# A nanobody meets a HIRAN domain

The starting design is a nanobody that rests all three CDR loops, and a little framework, against a HIRAN domain-containing protein from Hydrogenovibrio.

Target: MKTKSLVFPVKGHYYYSAQQAYDIGLLRPETPITLTPEPKNLQDKHAVQIWTHHFPCWLIGYVPRRKARFIGYLLEHDLIQNPALHYIRYRNQRLKLQLRVDYALPWKLRLDYWLSLLRF

Starting nanobody: QVQLQESGGGLVQAGGSLRLSCAASGSTSNIQQRGWYRQAPGKQRELVAVITSDKTVYADSVKGRFTISRDNAKNTVYLQMDSLRPEDTAVYYCNAIEIGRIIYEYWGQGTQVTVSS

Predicted complex (target, then binder):
């Protein structure tokens, strides 16, 4: 069973919080991150927050809506490995961040995930 | 289940000092990070200072003027603000981070700090 990688942008990153983390040198390629479900989110019950993992720990954005349900499923089953920043660029006063998430999804759980999409 | 209450805000002239306090109550045993943030009118909330058991971080705009500290016996975090400037005017919020299987974030209600020129 092979580990797969998923790379996606950080969405809704708040310029001041993520920008401050960048300014103090916290955000580098391979910086560890923590993914935290936010089931009480009024805009999206599948929302997943993205936090810096080590000191200081603070919220830098969200997993994209299109990926959030799948990422949440992986989190629920403890299948995510080494989530970390993949790409950081600061240009024209804009910060662009991408994450990499590694995972191994057994075929039975892959089928289970596909079936869950039919019910919801 | 953590409640945070700020105190110590007020009006002060430029160059003056204030000390903010943030008392925590409730189930605080898993709180690993405490901090202060501020939000000026029309601006987004920004980090001011953060403390853990052995480390501190400050925003560049407050380094050398502000000091974060804590009293574990009183479950209280302080922000000593010296050499205050009008641009420090904001609502100051304390924050606590509980780290377990997932991350929980707690905020206080905020305390106003106004620095007159």
């Amino acid at each position: 069973m092979k580990t797969k990688s998923l790379v996606f942008p950080v969405k809704g990153h708040y310029y001041y919080s993520a920008q401050q983390a960048y300014d103090i040198g916290l955000l580098r390629p391979e910086t560890p991150i923590t993914l935290t479900p936010e089931p009480k989110n009024l805009q999206d019950k599948h929302a997943v927050q993205i936090w810096t993992h080590h000191f200081p720990c603070w919220l830098i954005g969200y997993v994209p809506r299109r990926k959030a349900r799948f990422i949440g499923y992986l989190l629920e089953h403890d299948l995510i490995q080494n989530p970390a920043l993949h790409y950081i660029r600061y240009r024209n006063q804009r910060l662009k961040l991408q994450l990499r998430v590694d995972y191994a999804l057994p075929w039975k759980l892959r089928l289970d995930y596909w079936l869950s999409l039919l019910r919801f | 289940q953590v409640q945070l209450q700020e105190s110590g805000g007020g009006l002060v002239q430029a160059g003056g000092s204030l000390r903010l306090s943030c008392a925590a109550s409730g189930s605080t045993s898993n709180i690993q990070q405490r901090g202060w943030y501020r939000q000026a009118p029309g601006k987004q909330r920004e980090l001011v200072a953060v403390i853990t058991s052995d480390k501190t971080v400050y925003a560049d705009s407050v380094k050398g003027r502000f000091t974060i500290s804590r009293d574990n016996a009183k479950n209280t975090v302080y922000l000593q603000m010296d050499s205050l400037r009008p641009e420090d005017t904001a609502v100051y919020y304390c924050n606590a981070i509980e780290i377990g299987r997932i991350i929980y974030e707690y905020w206080g209600q905020g305390t106003q700090v106004t620095v007159s020129s």

Numbering runs sequentially along each chain, without an antibody scheme. The binder's CDR2 gathers around the target's Phe55, while Gln33 of CDR1 meets the same target loop at Pro56 and Cys57. CDR3 covers the target's strand residues Thr34, Thr36 and Trp51, and framework Leu47 leans on the target's Gln20 and Trp58.

Structures and changes in binding alike are predictions here, not measurements. Mutated residues are always the binder's, and the residues they touch are the target's.

## Round 1: Gln33Lys

Lysine goes in place of Gln33, which lies against Pro56 and Cys57 and hydrogen-bonds to the Cys57 backbone. Predicted binding is sharply reduced, with no reliable placement of the nanobody. A long, charged side chain probably cannot reproduce the amide's fit against this loop.

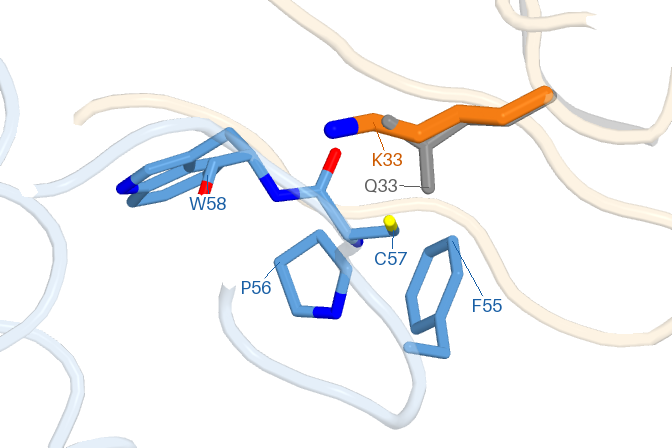
Lysine (orange) in place of Gln33 (gray), overlaid on the earlier pose beside target residues Phe55 to Trp58 (blue). The close-ups each come from a single predicted structure, whose polar contacts are dashed; the text counts only contacts that most of the models share.

## Round 2: Gln33Lys, Thr56Ser, Ala59Glu, Ile103Leu

Lysine in place of Gln33 returns, with serine for Thr56, glutamate for Ala59 and leucine for Ile103. In CDR2, Thr56 grazes Phe55 and Ala59 has no steady partner; in CDR3, Ile103 touches Thr34 and Trp51. The modelled interface deteriorates badly and cannot be placed with confidence. The additions evidently fail to rescue the lysine.

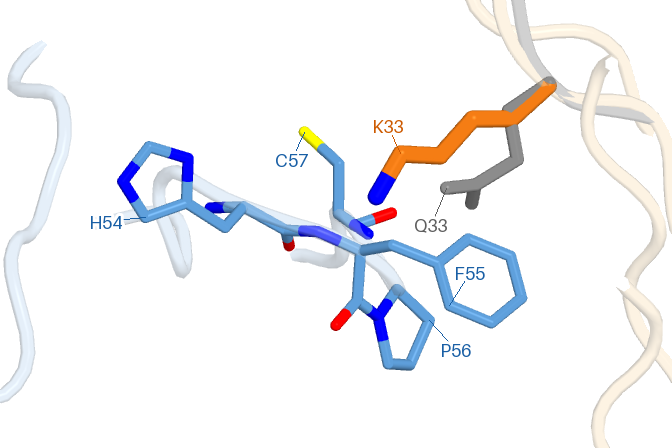
Lysine in place of Gln33, overlaid on the earlier pose near target residues His54 to Cys57.

## Round 3: Gln33Arg, Val57Tyr, Ile99Leu, Glu105Leu

This round puts arginine in place of Gln33, tyrosine for Val57, and leucines for Ile99 and Glu105. The first three sites touch the Phe55 to Cys57 loop, and the last touches Trp51. By the model, the variant is far less likely to bind. No dependable pose emerges; losing Gln33 is a plausible but unisolated cause.

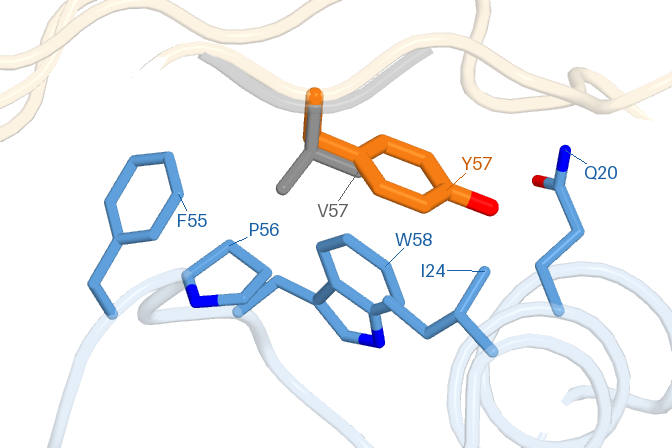
Tyrosine in place of Val57, overlaid on the earlier pose near target Ile24, Phe55 and Pro56.

## Round 4: Gln33Asn, Thr52Leu, Ile97Lys, Ile103Ala

Asparagine in place of Gln33 comes with leucine for Thr52, which touches Phe55, and with lysine for Ile97 and alanine for Ile103, both neighbours of Trp51. Predicted binding falls steeply, leaving no trustworthy pose. A shorter amide and less hydrophobic cover for Trp51 could both contribute.

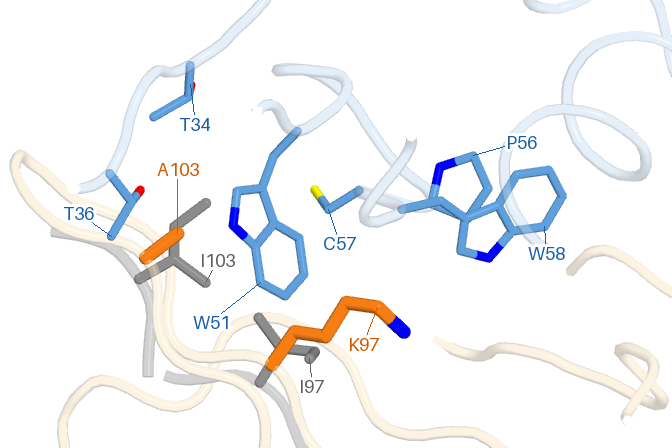
Alanine in place of Ile103 and lysine in place of Ile97, near target Thr34, Trp51 and Cys57.

## Round 5: Thr52Tyr, Lys55Arg, Val57Tyr, Ile103Lys

Around the target's Phe55, tyrosines go in place of Thr52 and Val57, and arginine in place of Lys55. Lysine replaces Ile103 over Thr34 and Trp51. Predicted binding is essentially unchanged, so the starting design stays.

All three CDR2 replacements touch Phe55, with Tyr57 trading Pro56 for Ile24. Lys103 keeps the old packing and hydrogen-bonds to Thr36 through its own backbone, and also to the His53 backbone. The extra contacts bring no evident net gain.

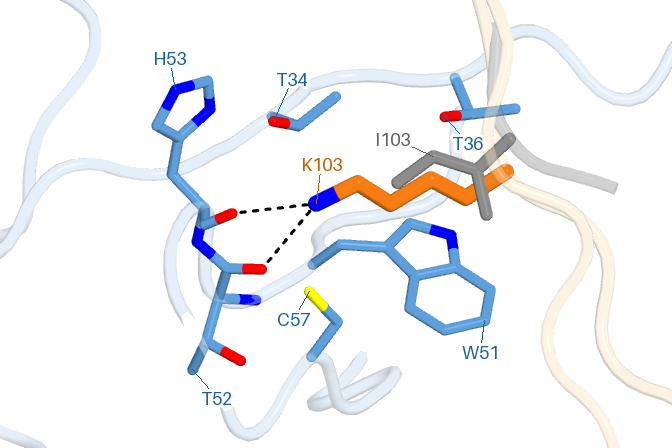
Lysine in place of Ile103, among target Thr34, Thr36, Trp51 and His53.

## Round 6: Ile102Glu

Glutamate goes in place of Ile102, a CDR3 residue resting on Thr36. The modelled interface deteriorates severely, and the nanobody finds no convincing seat. The likely cost is putting a carboxylate where nonpolar packing is preferred.

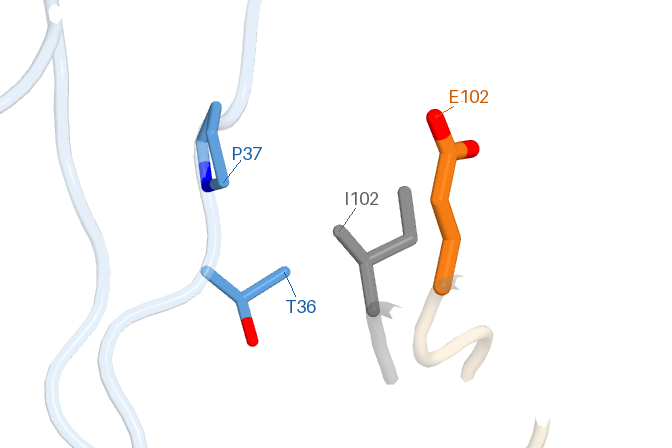
Glutamate in place of Ile102, overlaid on the earlier pose beside target Thr36 and Pro37.

## Round 7: Lys55Val, Ile97Trp, Ile102Val, Ile103Val

Tryptophan goes in place of Ile97, beside Trp51. Valines replace Lys55 on Phe55, Ile102 on Thr36, and Ile103 on Thr34 and Trp51. Binding becomes much less likely, by the model. With no reliable pose, crowding at position 97 and thinner CDR3 packing remain guesses.

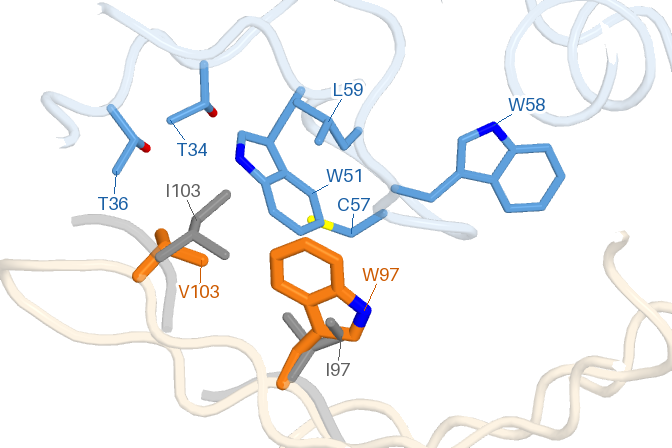
Valine in place of Ile103 and tryptophan in place of Ile97, overlaid on the earlier pose near target Thr34 and Trp51.

## Round 8: Ile103Leu

Leucine in place of Ile103, over Thr34 and Trp51, now comes alone. Predicted binding is reduced. Leucine keeps Trp51 and its backbone hydrogen-bonds to Thr36, but Thr34 packing is lost. Since the two residues are isomers, shape is the likely explanation.

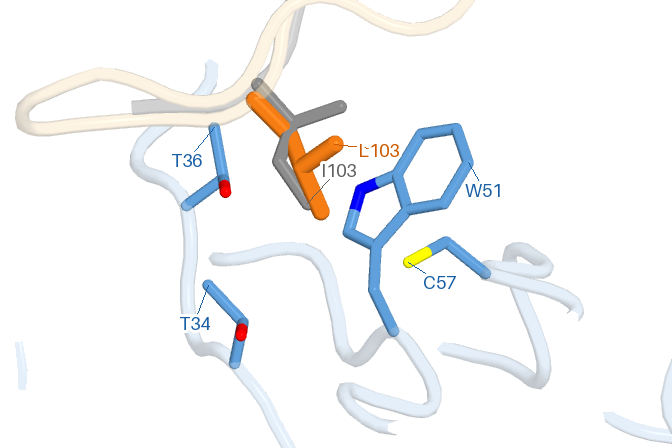
Leucine in place of Ile103, beside target Thr34, Thr36 and Trp51.

## Round 9: Ile102Phe

Phenylalanine goes in place of Ile102, on Thr36. The modelled interface improves greatly, making this the best design so far.

The ring reaches Pro37 as well as Thr36, and the binder's neighbouring Arg101 gains a salt bridge to Asp78. Aromatic faces pack well against proline, which may help seat this stretch of CDR3.

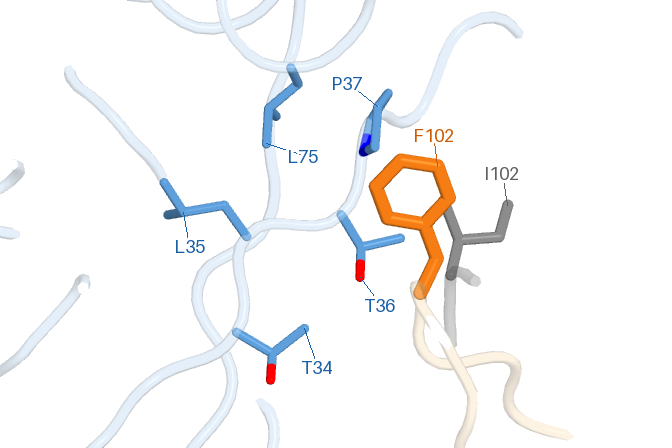
Phenylalanine in place of Ile102, near target Thr36, Pro37 and Leu75.

## Round 10: Ile51Leu, Thr52Ile, Arg101Lys, Phe102Tyr

Leucine goes in place of Ile51, which grazes Phe55, and isoleucine in place of Thr52, which rests on it. Lysine replaces Arg101, partner to Asp78 and the Leu75 backbone, and tyrosine replaces Phe102 on Thr36 and Pro37. Predicted binding is reduced.

Tyr102 keeps both contacts, Ile52 adds Pro56, and Leu51 has no steady partner. Lys101 retains the salt bridge but loses the Leu75 hydrogen bond. These contacts do not single out a cause.

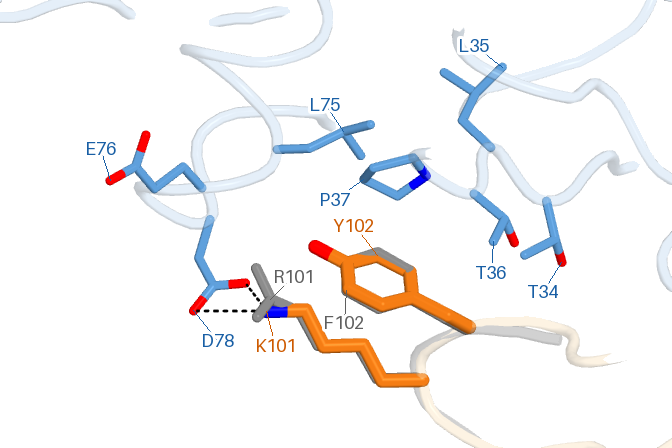
Tyrosine in place of Phe102 and lysine in place of Arg101, near target Pro37, Leu75 and Asp78.

## Round 11: Val50Ile, Ile99Leu, Phe102Thr, Ile103Val

Isoleucine goes in place of Val50, on Phe55 and Trp58, and leucine in place of Ile99, on Cys57. Over the strand around Thr36, threonine replaces Phe102 and valine replaces Ile103. The variant is less likely to bind, by the model.

Ile50 loses Phe55, Leu99 shifts to Thr34, His53 and Phe55, and Val103 preserves its contacts. Thr102 only brushes the strand, so the missing ring is a reasonable suspect.

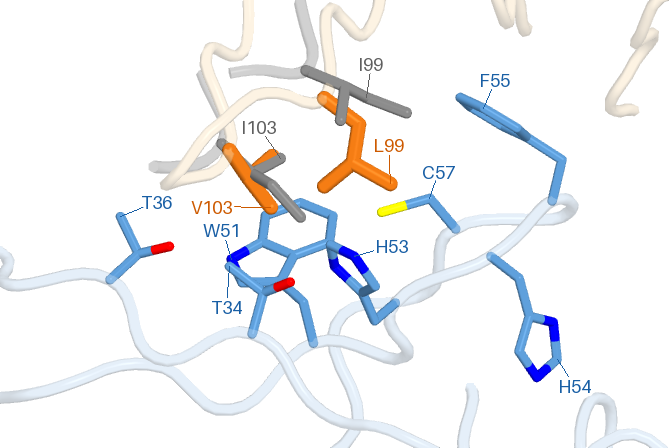
Valine in place of Ile103 and leucine in place of Ile99, near target Thr34, Trp51, His53 and Phe55.

## Round 12: Asn30Gly, Thr52Glu, Phe102Tyr, Ile103Asn

Glycine goes in place of Asn30, a CDR1 residue without steady contacts, and glutamate in place of Thr52, on Phe55. Tyrosine replaces Phe102 on Thr36 and Pro37, and asparagine replaces Ile103 on Thr34, Trp51 and Cys57. Predicted binding is improved, and all four mutations carry forward.

Glu52 and Tyr102 keep the old partners, and Gly30 still has none. Asn103 holds Trp51 and its backbone hydrogen bond to Thr36 but loses Thr34 and Cys57; the binder's Ile97 also leaves Cys57. The contacts do not explain the gain.

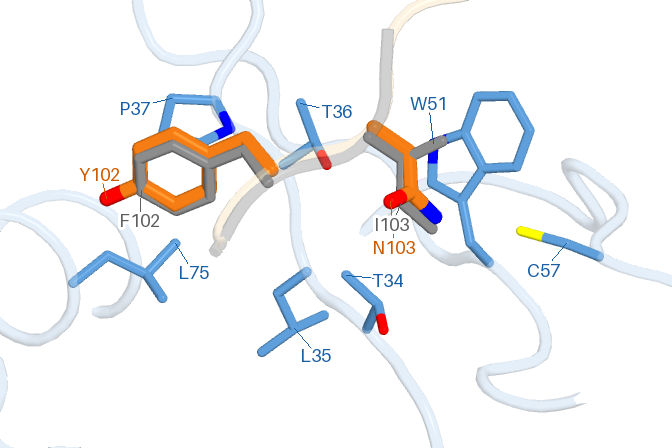
Asparagine in place of Ile103 and tyrosine in place of Phe102, near target Thr36, Pro37 and Trp51.

## Round 13: Gln33Glu, Lys55Ala, Val57Ile, Glu105Gln

Along the target's Phe55 loop, glutamate goes in place of Gln33, alanine replaces Lys55 and isoleucine replaces Val57. Glutamine replaces Glu105 on Trp51. The modelled interface deteriorates.

All four keep their contacts, although the binder's Val50 loses Pro56. Burying a charge at position 33 may be costly even when the Cys57 hydrogen bond survives.

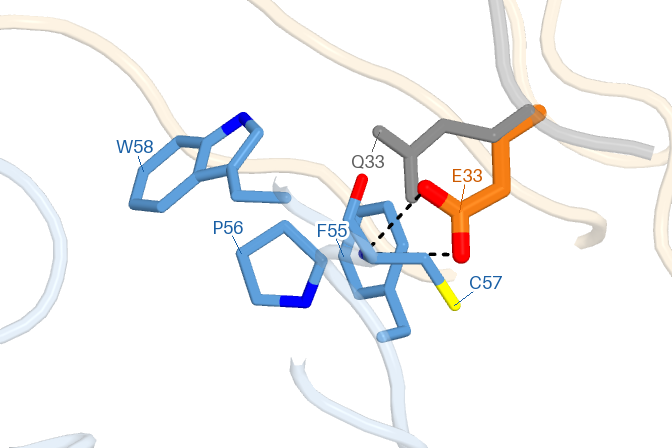
Glutamate in place of Gln33, beside target residues Phe55 to Trp58.

## Round 14: Lys55Asn, Thr56Ile, Asn103Phe, Glu105Gln

Asparagine goes in place of Lys55, which touches Phe55, and isoleucine in place of Thr56, which skims it. Against Trp51, phenylalanine replaces Asn103 and glutamine replaces Glu105. By the model, this variant is more likely to bind, and it becomes the best design so far.

Phe103 spans Thr34, Trp51, His53 and Cys57, keeping its backbone bond to Thr36, while the other three retain their partners. Elsewhere, the binder's Ile97 regains Cys57, its Val50 loses Pro56, and its Tyr37 loses a hydrogen bond to Trp58. Broader aromatic packing plausibly helps, though its share is not isolated.

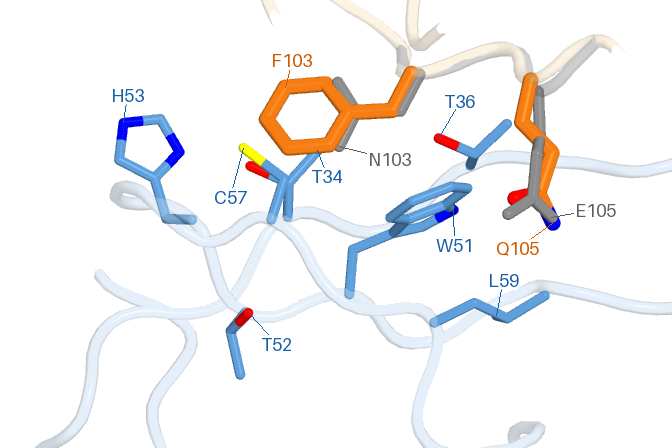
Phenylalanine in place of Asn103 and glutamine in place of Glu105, near target Thr34, Trp51, His53 and Cys57.

## Round 15: Arg34Met, Glu52Gly, Asn55Ser, Ile97Val

Methionine goes in place of CDR1's Arg34, which has no lasting contact. Glycine replaces Glu52 and serine replaces Asn55, both on Phe55, while valine replaces Ile97 on Trp51 and Cys57. Predicted binding is about the same, and none is kept.

Met34 stays unengaged, Ser55 holds Phe55, Gly52 only grazes it, and Val97 loses Cys57. The trimmed contacts seem dispensable, unless opposing effects cancel.

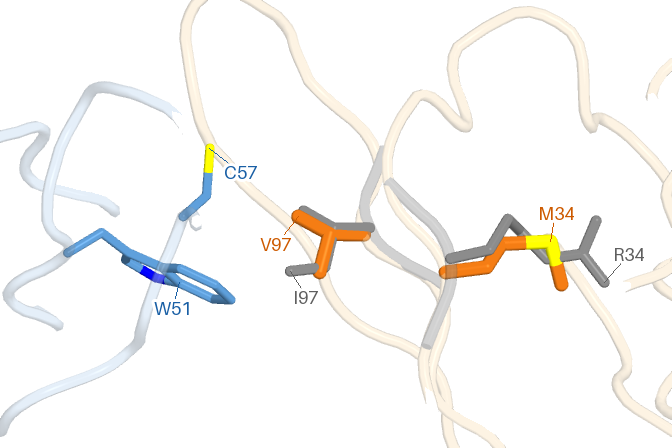
Valine in place of Ile97 and methionine in place of Arg34, with target Trp51 and Cys57.

## Round 16: Arg101Pro

Proline goes in place of Arg101, which forms a salt bridge with Asp78 and hydrogen-bonds to the Leu75 backbone. Predicted binding is roughly unchanged, and arginine stays.

Pro101 loses both interactions and just brushes Thr34. Perhaps those polar bonds barely repay the cost of displacing water, or proline compensates by stiffening the loop.

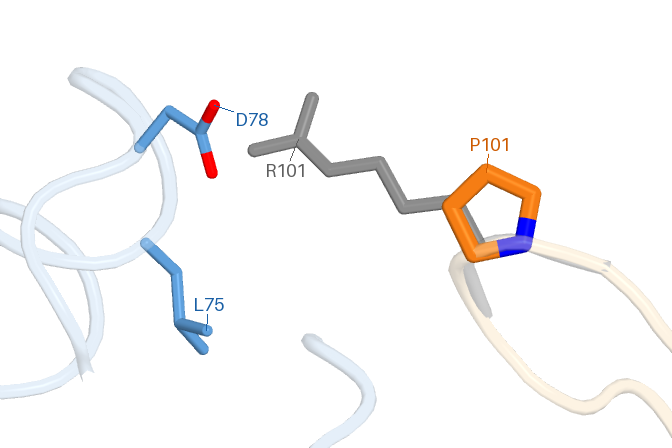
Proline in place of Arg101, with target Leu75 and Asp78.

## The final design and what the target wants

The best design overall comes from round 14, with predicted binding greatly improved over the start and a confidently modelled interface. Its new residues are Gly30, Glu52, Asn55, Ile56, Tyr102, Phe103 and Gln105.

Final nanobody: QVQLQESGGGLVQAGGSLRLSCAASGSTSGIQQRGWYRQAPGKQRELVAVIESDNIVYADSVKGRFTISRDNAKNTVYLQMDSLRPEDTAVYYCNAIEIGRYFYQYWGQGTQVTVSS

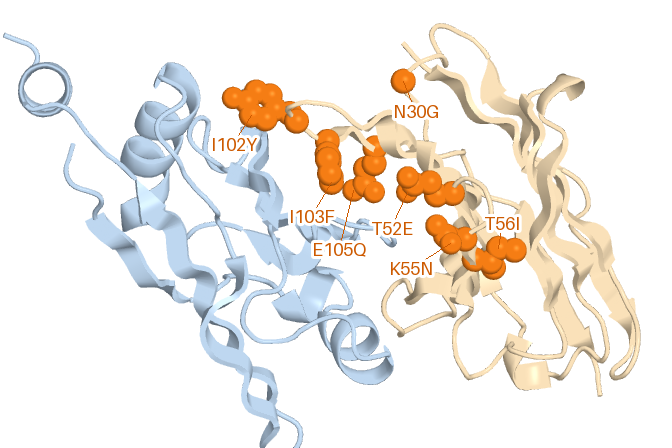
The final complex, with the target pale blue, the binder pale orange and side chains that differ from the start as orange spheres.

The predictions favor an aromatic ring at binder position 102, against the target's Thr36 and Pro37. Phenylalanine gives the clearest single gain, and tyrosine keeps its contacts. They also favor retaining the binder's Gln33 against the target's Cys57 backbone, since every variant replacing it fares worse. Phenylalanine at binder position 103 suits the patch around the target's Trp51, though that evidence comes from combined mutations.

The binder's Ile97 and Ile99 supply hydrophobic packing nearby, while CDR2 surrounds the target's Phe55 and accepts varied side chains at positions 52 and 55. The salt bridge from the binder's Arg101 appears optional. By the model, the things to avoid in the binder are a charge at 33, glutamate or loss of the ring at 102, and leucine at 103.